# Mutating a nanobody against a PqqD family protein

The surface covered by this nanobody, on a PqqD family protein from Runella, consists of one face of a helix, a neighboring strand and the adjoining loop.

Target sequence: MDISPTQKFKLSSNQVSSSLDNETIILNHDAGVYYGLDEVGTLVWEQLQQNPATVEELTKVIVEEFDIDESTCENDIKALLKELMDEKLVEPVY

Starting nanobody: EVQLLESGGGLVQAGDSLRLSCAASGRTSDIKITGWFRQAPGKEREFVAAIYLITGLTYYADSVKGRFTISRDNAKNTVYLQMNSLKPEDTAIYYCAAQLLTDLGSPVYESAYAYWGQGTQVTVSS

This is the structural model for those sequences.
Amino acid sequence: MDISPTQKFKLSSNQVSSSLDNETIILNHDAGVYYGLDEVGTLVWEQLQQNPATVEELTKVIVEEFDIDESTCENDIKALLKELMDEKLVEPVY
Amino acid sequence: EVQLLESGGGLVQAGDSLRLSCAASGRTSDIKITGWFRQAPGKEREFVAAIYLITGLTYYADSVKGRFTISRDNAKNTVYLQMNSLKPEDTAIYYCAAQLLTDLGSPVYESAYAYWGQGTQVTVSS
């Protein structure tokens, strides 16, 4: 399923996270496993901690911090959100 | 068709580090997730760690928390497992496995993986 650039996403409530050295560790209480995010994923996660956001909003934040093509960044953020939704760490907002 | 080959196993002392490699060949662009499992003598095979190859999202079993790190080098079609602070209880055959883009299932379960390597032995002596 393709993610619309205007669909908002938020963090699921059933997790805790901690960030260190531009990396994030997430515990999903239901799954009993630990997840790790790299530098880019950490910035995405931190933005969602502040407010629900769209792919477009997240893309703008990431391209300001990293020297990455906007089209490539948008696709990578979509892939990350799909993976985080598969793991029930992120939810769409209606 | 995907083929996976583990390497880097061996005999080490408790407290040592070791890095395993899982080299993929064949239709490697179809791989979504690469995972590591291990099987100690007389035990069932258990989940260790997994990584989404596109984004680098990682998973770890509680038993390896803070000691093991999974990473990928997509240019080499290789996934690594860095094992630090090894304990005798980490002694096992370590297998890598691949879940394809078309496959379903949580990466913590063996049933989610279509392709498996032959395994590499890690032995940690006290």
């Amino acid at each position: 399923m393709d993610i619309s650039p205007t669909q908002k996403f938020k963090l699921s409530s059933n997790q805790v996270s901690s960030s260190l050295d531009n990396e994030t560790i997430i515990l999903n209480h239901d799954a009993g496993v630990y997840y790790g995010l790299d530098e880019v994923g950490t910035l995405v996660w931190e933005q969602l901690q502040q407010n629900p956001a769209t792919v477009e909003e997240l893309t703008k934040v990431i391209v300001e911090e990293f020297d990455i093509d906007e089209s490539t960044c948008e696709n990578d953020i979509k892939a990350l959100l799909k993976e985080l939704m598969d793991e029930k760490l992120v939810e769409p907002v209606y | 068709e995907v083929q996976l080959l583990e390497s880097g196993g061996g005999l080490v002392q408790a407290g040592d580090s070791l890095r395993l490699s899982c080299a993929a060949s064949g239709r490697t662009s179809d791989i979504k997730i690469t995972g590591w499992f291990r099987q100690a003598p007389g035990k069932e095979r258990e989940f260790v760690a997994a990584i989404y190859l596109i984004t680098g999202l990682t998973y770890y079993a509680d038993s390896v928390k803070g000691r093991f790190t999974i990473s990928r080098d997509n240019a080499k079609n290789t996934v690594y497992l860095q094992m630090n602070s090894l304990k005798p209880e980490d002694t096992a055959i370590y297998y890598c496995a691949a879940q394809l883009l078309t496959d379903l299932g949580s990466p913590v379960y063996e049933s989610a993986y279509a392709y498996w390597g032959q395994g590499t032995q890690v032995t940690v002596s006290s």

Residues are numbered sequentially along each chain, without an antibody numbering scheme. The binder engages mainly through CDR2, and its Thr58 and Tyr60 form backbone hydrogen bonds with Gly36 and Tyr34 of the target strand. Every structure here is computed, and every verdict on binding is a prediction drawn from a modeled interface, not a measurement. Each step mutates the working design, the best binder so far.

## 1. Ile54Arg

Binder Ile54, in CDR2, only grazes Ala79 and Glu83 on the target helix. The predicted interaction between the target and the Ile54Arg variant suffers. No reliable pose emerges, so contacts cannot explain the loss, and the starting sequence remains the working design.

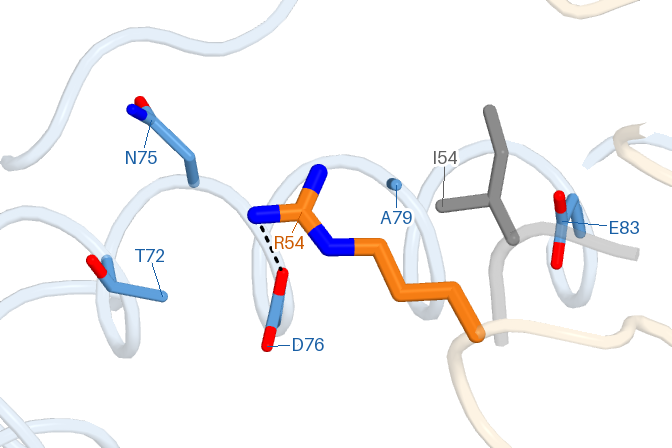
Ile54Arg near target Asp76, Ala79 and Glu83, with the old side chain gray, the new one orange and target residues blue. The close-ups each come from a single predicted structure, whose polar contacts are dashed; a bond that most other predictions lack is treated as absent in the text.

## 2. Tyr59Trp

Binder Tyr59, at the end of CDR2, rests against target Tyr35 and Glu87 and hydrogen-bonds to the latter. The short version for Tyr59Trp: worse predicted binding. The variant's placement is uncertain, but the larger ring may fit poorly, and it lacks the hydroxyl. Tyr59 stays.

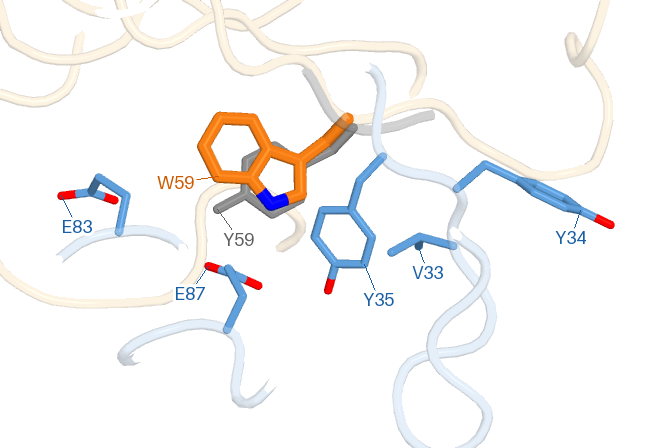
Tyr59Trp beside target Val33, Tyr35 and Glu87.

## 3. Thr55Trp

Thr55 in the binder's CDR2 nestles against target Ala79, Leu80 and Glu83, with a hydrogen bond to Glu83. Next to the working design, the Thr55Trp variant is predicted to bind worse. It finds no convincing pose and is dropped. An indole is probably too bulky this close to the helix.

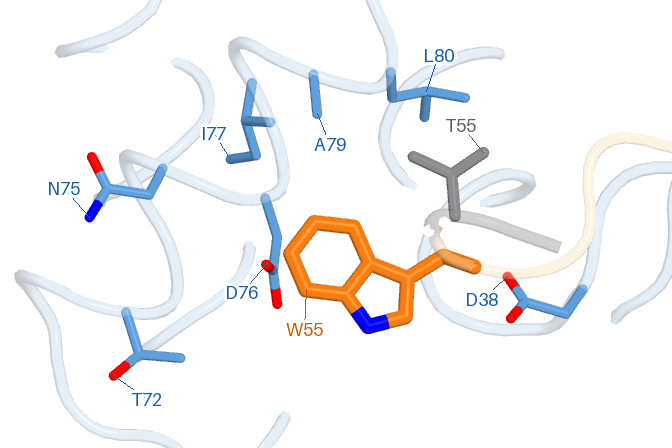
Thr55Trp laid onto the earlier design's pose, near target Asp76, Ala79 and Leu80.

## 4. Leu57Gln

Binder Leu57, also in CDR2, reaches both the target strand at Tyr35 and the helix at Glu83 and Leu84. With Leu57Gln, the binder's modeled hold loosens. The new contacts are unresolved, though a polar amide plausibly suits this largely hydrophobic spot less well. Leu57 is retained.

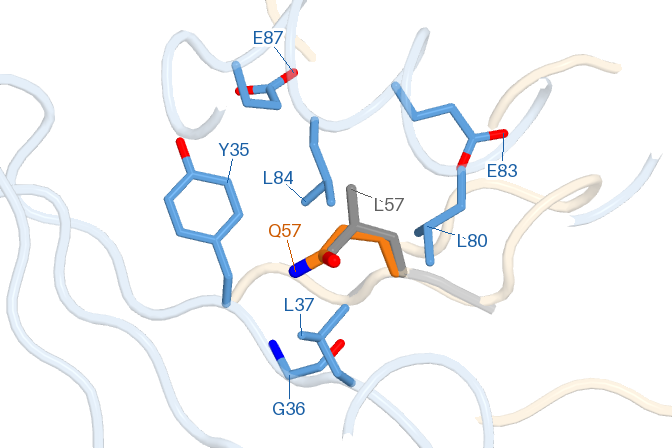
Leu57Gln overlaid on the earlier design's pose, among target Tyr35, Glu83 and Leu84.

## 5. Thr55His

Histidine replaces the binder threonine that touches target Ala79 and Leu80 and hydrogen-bonds to Glu83. Against the working design, Thr55His is predicted to make a poorer binder. No dependable pose results. Histidine can form hydrogen bonds, so its size or shape may be the obstacle. Thr55 stays.

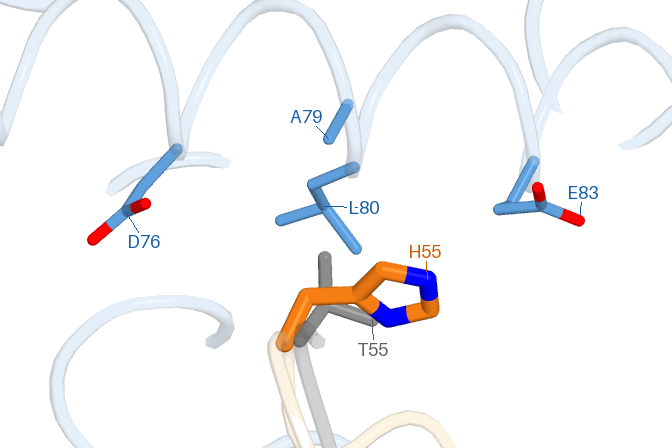
Thr55His next to target Ala79, Leu80 and Glu83.

## 6. Tyr59Arg

This mutation puts a positive charge where binder Tyr59 meets target Tyr35 and Glu87. The computed interaction suffers with Tyr59Arg. The variant cannot be placed with confidence and is set aside. A nearby acid apparently does not make up for losing the phenol ring.

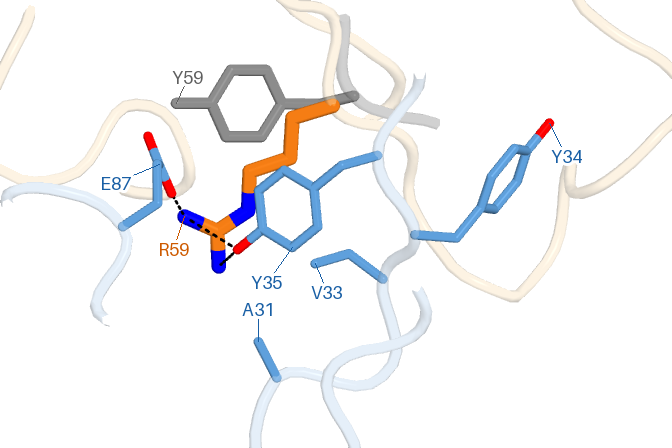
Tyr59Arg alongside target Val33, Tyr35 and Glu87.

## 7. Tyr52Arg

Binder Tyr52, in CDR2, leans on target Glu83 and hydrogen-bonds to Glu87. In short, Tyr52Arg is predicted to improve binding. Arg52 still lies against Glu83 and now forms a salt bridge with it, so charge pairing with the acidic helix is the probable benefit. Binder Tyr59 also gains contact with target Val33, while binder Leu57 loses target Tyr35. Tyr52Arg enters the working design.

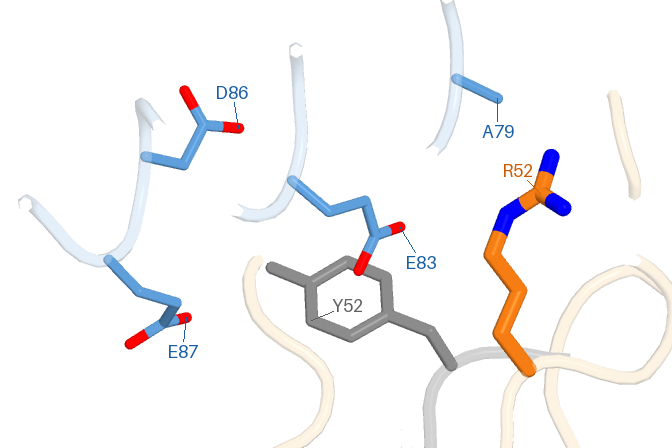
Tyr52Arg facing target Glu83, Asp86 and Glu87.

## 8. Tyr59Phe

Binder Tyr59 now touches target Val33, Tyr35 and Glu87, and Tyr59Phe removes only its hydroxyl. Next to the working design, this variant is predicted to bind far worse. It has no trustworthy pose. The hydroxyl seems to matter, although the current model shows no hydrogen bond from it, so the contacts leave the large loss unexplained. Tyr59 stays.

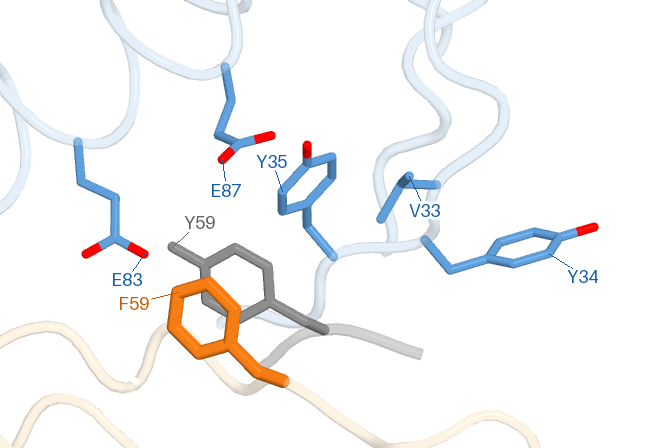
Tyr59Phe near target Val33, Tyr35 and Glu87.

## 9. Tyr59Arg

With Arg52 present, arginine again replaces the binder tyrosine lying against target Val33, Tyr35 and Glu87. With Tyr59Arg, the predicted hold loosens sharply. The pose is again unresolved, and the mutation is dropped. A flexible, charged chain probably cannot reproduce the ring's fit.

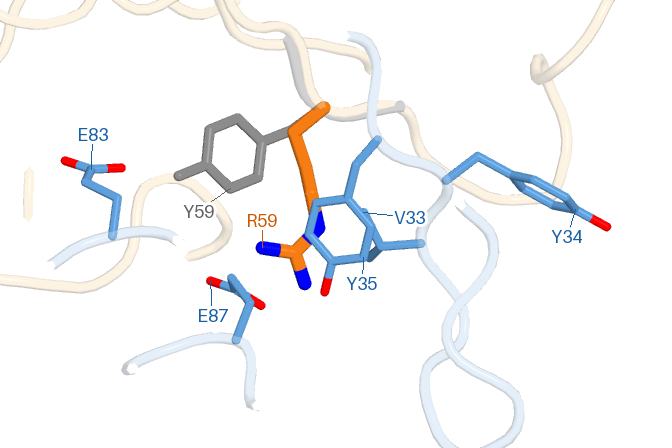
Tyr59Arg laid onto the earlier design's pose, beside target Val33, Tyr35 and Glu87.

## 10. Leu57Trp

In the working design, binder Leu57 sits against target Leu84. Leu57Trp is predicted to leave a far poorer binder. No credible pose emerges. Tryptophan is hydrophobic too, but it may overfill the space between helix and strand. Leucine remains.

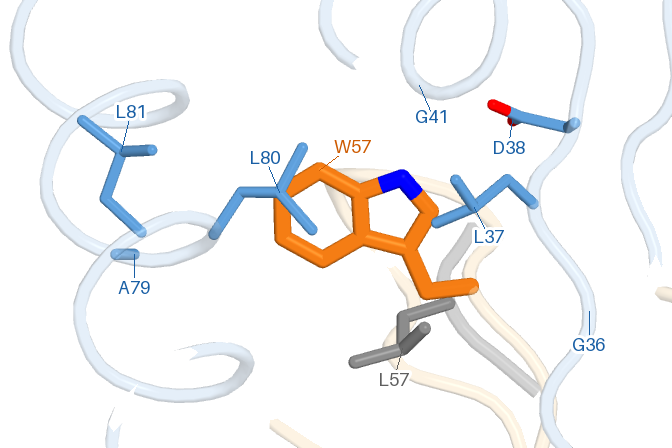
Leu57Trp overlaid on the earlier design's pose, near target Gly36, Leu37 and Leu80.

## 11. Leu57Gln

Glutamine now replaces binder Leu57, the partner of target Leu84, in the Arg52 background. The modeled interaction with the Leu57Gln variant suffers greatly. Its contacts are uncertain, but losses in both backgrounds suggest that this position needs a nonpolar side chain. The working design is unchanged.

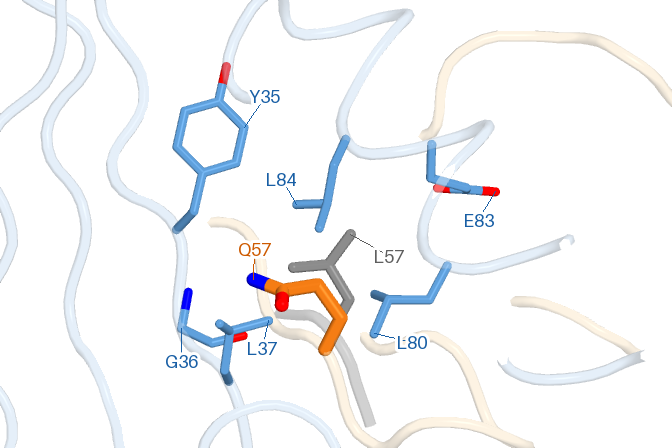
Leu57Gln placed on the earlier design's pose, among target Tyr35, Leu80 and Leu84.

## 12. Ile54Arg

With Arg52 in place, binder Ile54 just brushes target Asp76. The short version for Ile54Arg: much better predicted binding. Arg54 forms a salt bridge with target Asp76, hydrogen-bonds to the backbone of Asn75 and lies against Ala79.

The same mutation is unfavorable in step 1, and the backgrounds differ only by Tyr52Arg. Arg52 may seat the loop so that Arg54 can reach its acidic partner. The working design becomes Tyr52Arg + Ile54Arg.

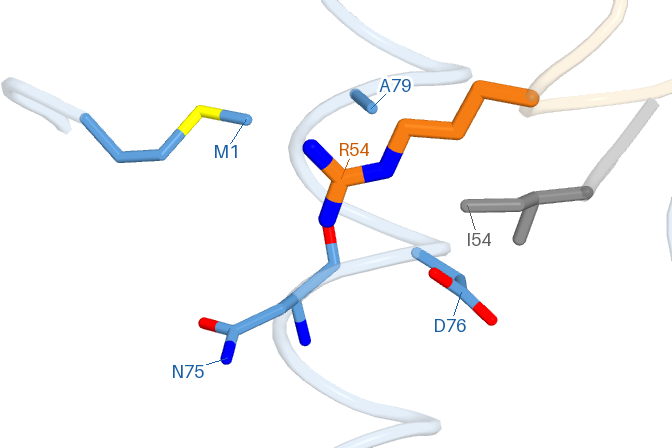
Ile54Arg beside target Asn75, Asp76 and Ala79.

## 13. Gly56Arg

Binder Gly56, in CDR2, makes only glancing contact with target Gly36. Next to the working design, the Gly56Arg variant is expected to bind better. Arg56 rests against Asp38 in the target loop. No salt bridge appears, but added packing and general charge attraction may both help. Binder Leu57 picks up contact with target Glu83, while binder Arg54 loses its hydrogen bond to target Asn75. Gly56Arg is carried forward.

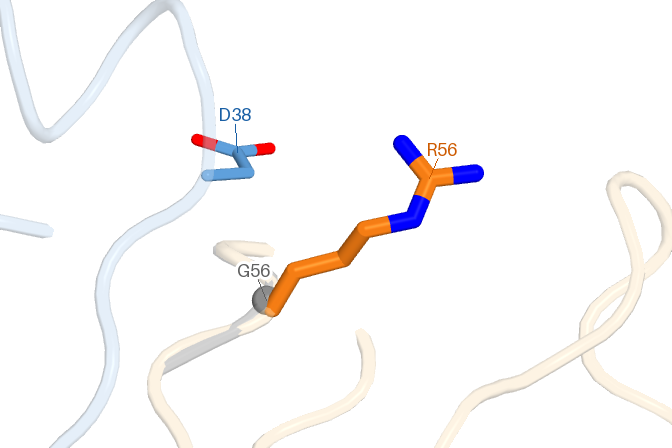
Gly56Arg next to target Asp38.

## 14. Tyr59Phe

Binder Tyr59 contacts target Val33, Tyr35 and Glu87, and once more hydrogen-bonds to Glu87. With Tyr59Phe, the computed hold loosens. Phe59 keeps the same packing partners but cannot make the hydrogen bond, which points to a contribution from the hydroxyl itself. Tyr59 is kept.

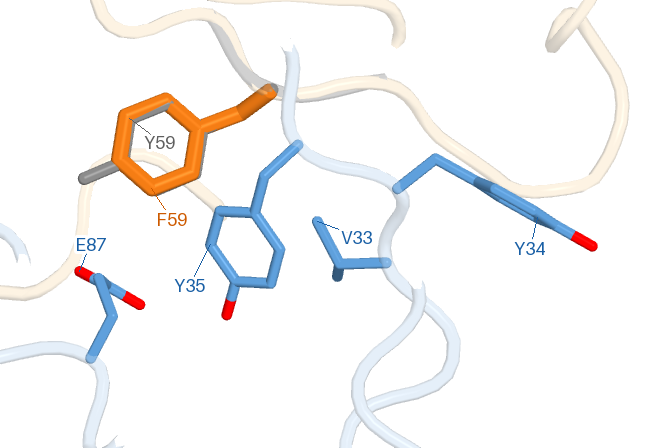
Tyr59Phe among target Val33, Tyr35 and Glu87.

## 15. Arg52Leu

Binder Arg52 lies along target Glu83, and its salt bridge is now with Glu87. Against the working design, Arg52Leu is predicted to make a much poorer binder. Leu52 still touches Glu83 but has no charge to offer Glu87, suggesting that packing alone is insufficient here. Arg52 stays.

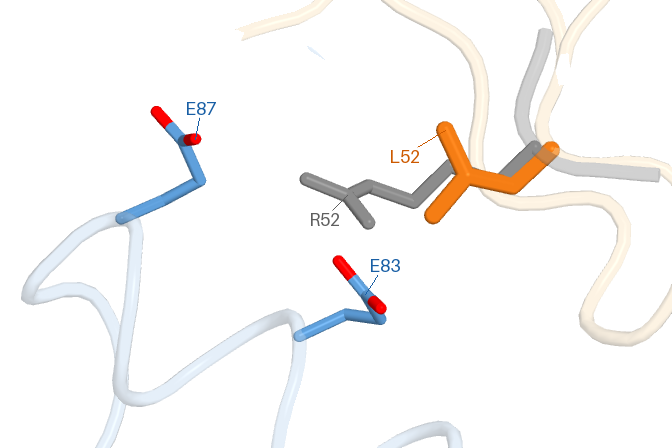
Arg52Leu facing target Glu83 and Glu87.

## 16. Arg56Asp

This mutation reverses the charge of binder Arg56, which rests on target Asp38. The predicted interaction suffers heavily with Arg56Asp. Asp56 brings its negative charge close to that of Asp38, and binder Arg54 loses contact with target Ala79. Repulsion is the likely cause, and Arg56 is retained.

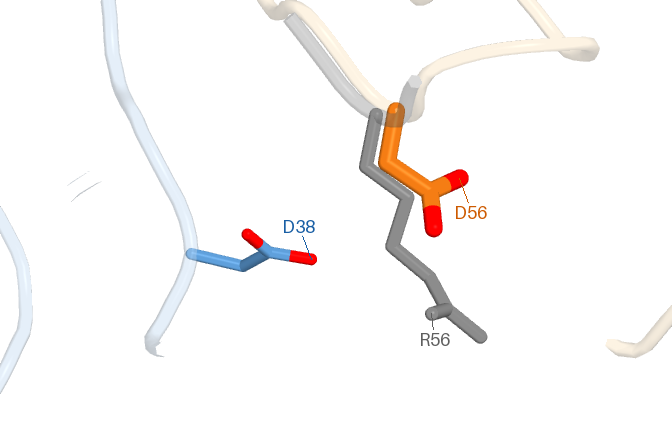
Arg56Asp beside target Asp38.

## 17. Thr55Tyr

Binder Thr55, now flanked by arginines, still touches target Ala79, Leu80 and Glu83 and hydrogen-bonds to Glu83. Next to the working design, the Thr55Tyr variant is predicted to bind far worse. It yields no reliable pose and is dropped. As with tryptophan and histidine, the ring probably needs more room than the helix allows.

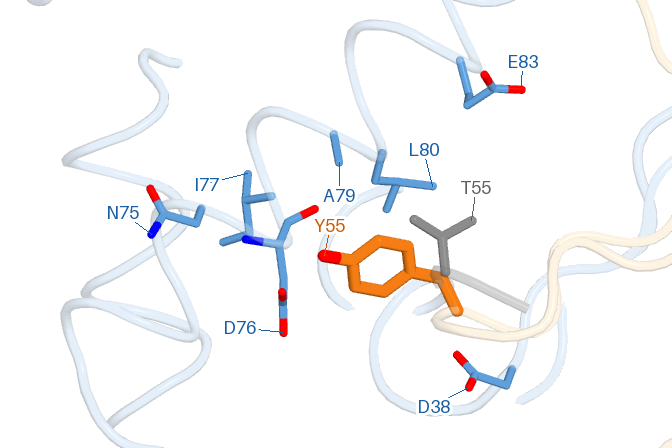
Thr55Tyr near target Ala79, Leu80 and Glu83.

## 18. Arg52Lys

Lysine keeps the positive charge of binder Arg52, which contacts target Glu83 and pairs with Glu87. With Arg52Lys, the modeled hold loosens greatly. Lys52 touches Glu83 but forms no salt bridge. Arginine's longer reach and broad guanidinium group seem to matter beyond charge alone, and Arg52 stays.

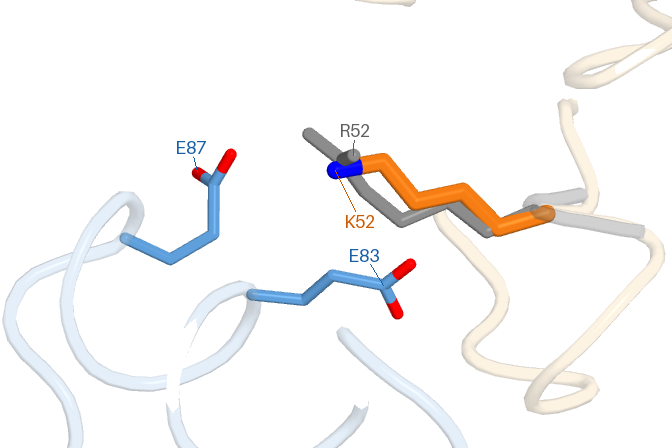
Arg52Lys alongside target Glu83 and Glu87.

## The resulting design

The best design is Tyr52Arg + Ile54Arg + Gly56Arg. It is predicted to bind far better than the starting nanobody, and its interface is modeled with confidence.

Final sequence: EVQLLESGGGLVQAGDSLRLSCAASGRTSDIKITGWFRQAPGKEREFVAAIRLRTRLTYYADSVKGRFTISRDNAKNTVYLQMNSLKPEDTAIYYCAAQLLTDLGSPVYESAYAYWGQGTQVTVSS

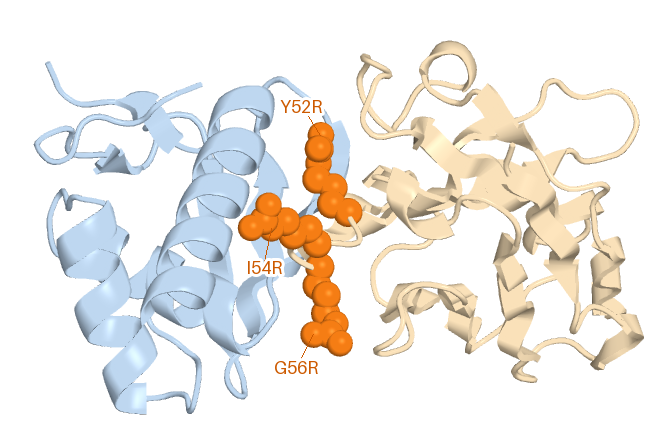
The whole final complex, with the target pale blue, the binder pale orange and the side chains from Tyr52Arg + Ile54Arg + Gly56Arg as orange spheres.

## What this target wants from a binder

The predictions favor a CDR2 that presents arginines to the target's acidic residues: binder Arg52 to Glu83 and Glu87, Arg54 to Asp76, and Arg56 to Asp38. Context matters, since Arg54 is favored alongside Arg52 but not alongside Tyr52, and Arg56 is introduced only with both other arginines present.

At the center, the models prefer the binder's original side chains. Position 55 suits a small threonine that fits against target Ala79 and Leu80 and hydrogen-bonds to Glu83. Position 57 suits a medium-sized, nonpolar leucine against target Leu84. Position 59 suits tyrosine, with a ring for target Val33 and Tyr35 and a hydroxyl for Glu87. The backbone pairing of binder Thr58 and Tyr60 with the target strand persists in the final model, though no step tests it.

The predictions argue against aromatic rings at binder position 55, glutamine or tryptophan at 57, and a negative charge at 56. They also disfavor leucine at 52 and tryptophan or arginine at 59, so a nearby acid is not reason enough to add positive charge. Even the conservative Arg52Lys and Tyr59Phe are expected to weaken binding, probably because each gives up a specific polar contact with target Glu87.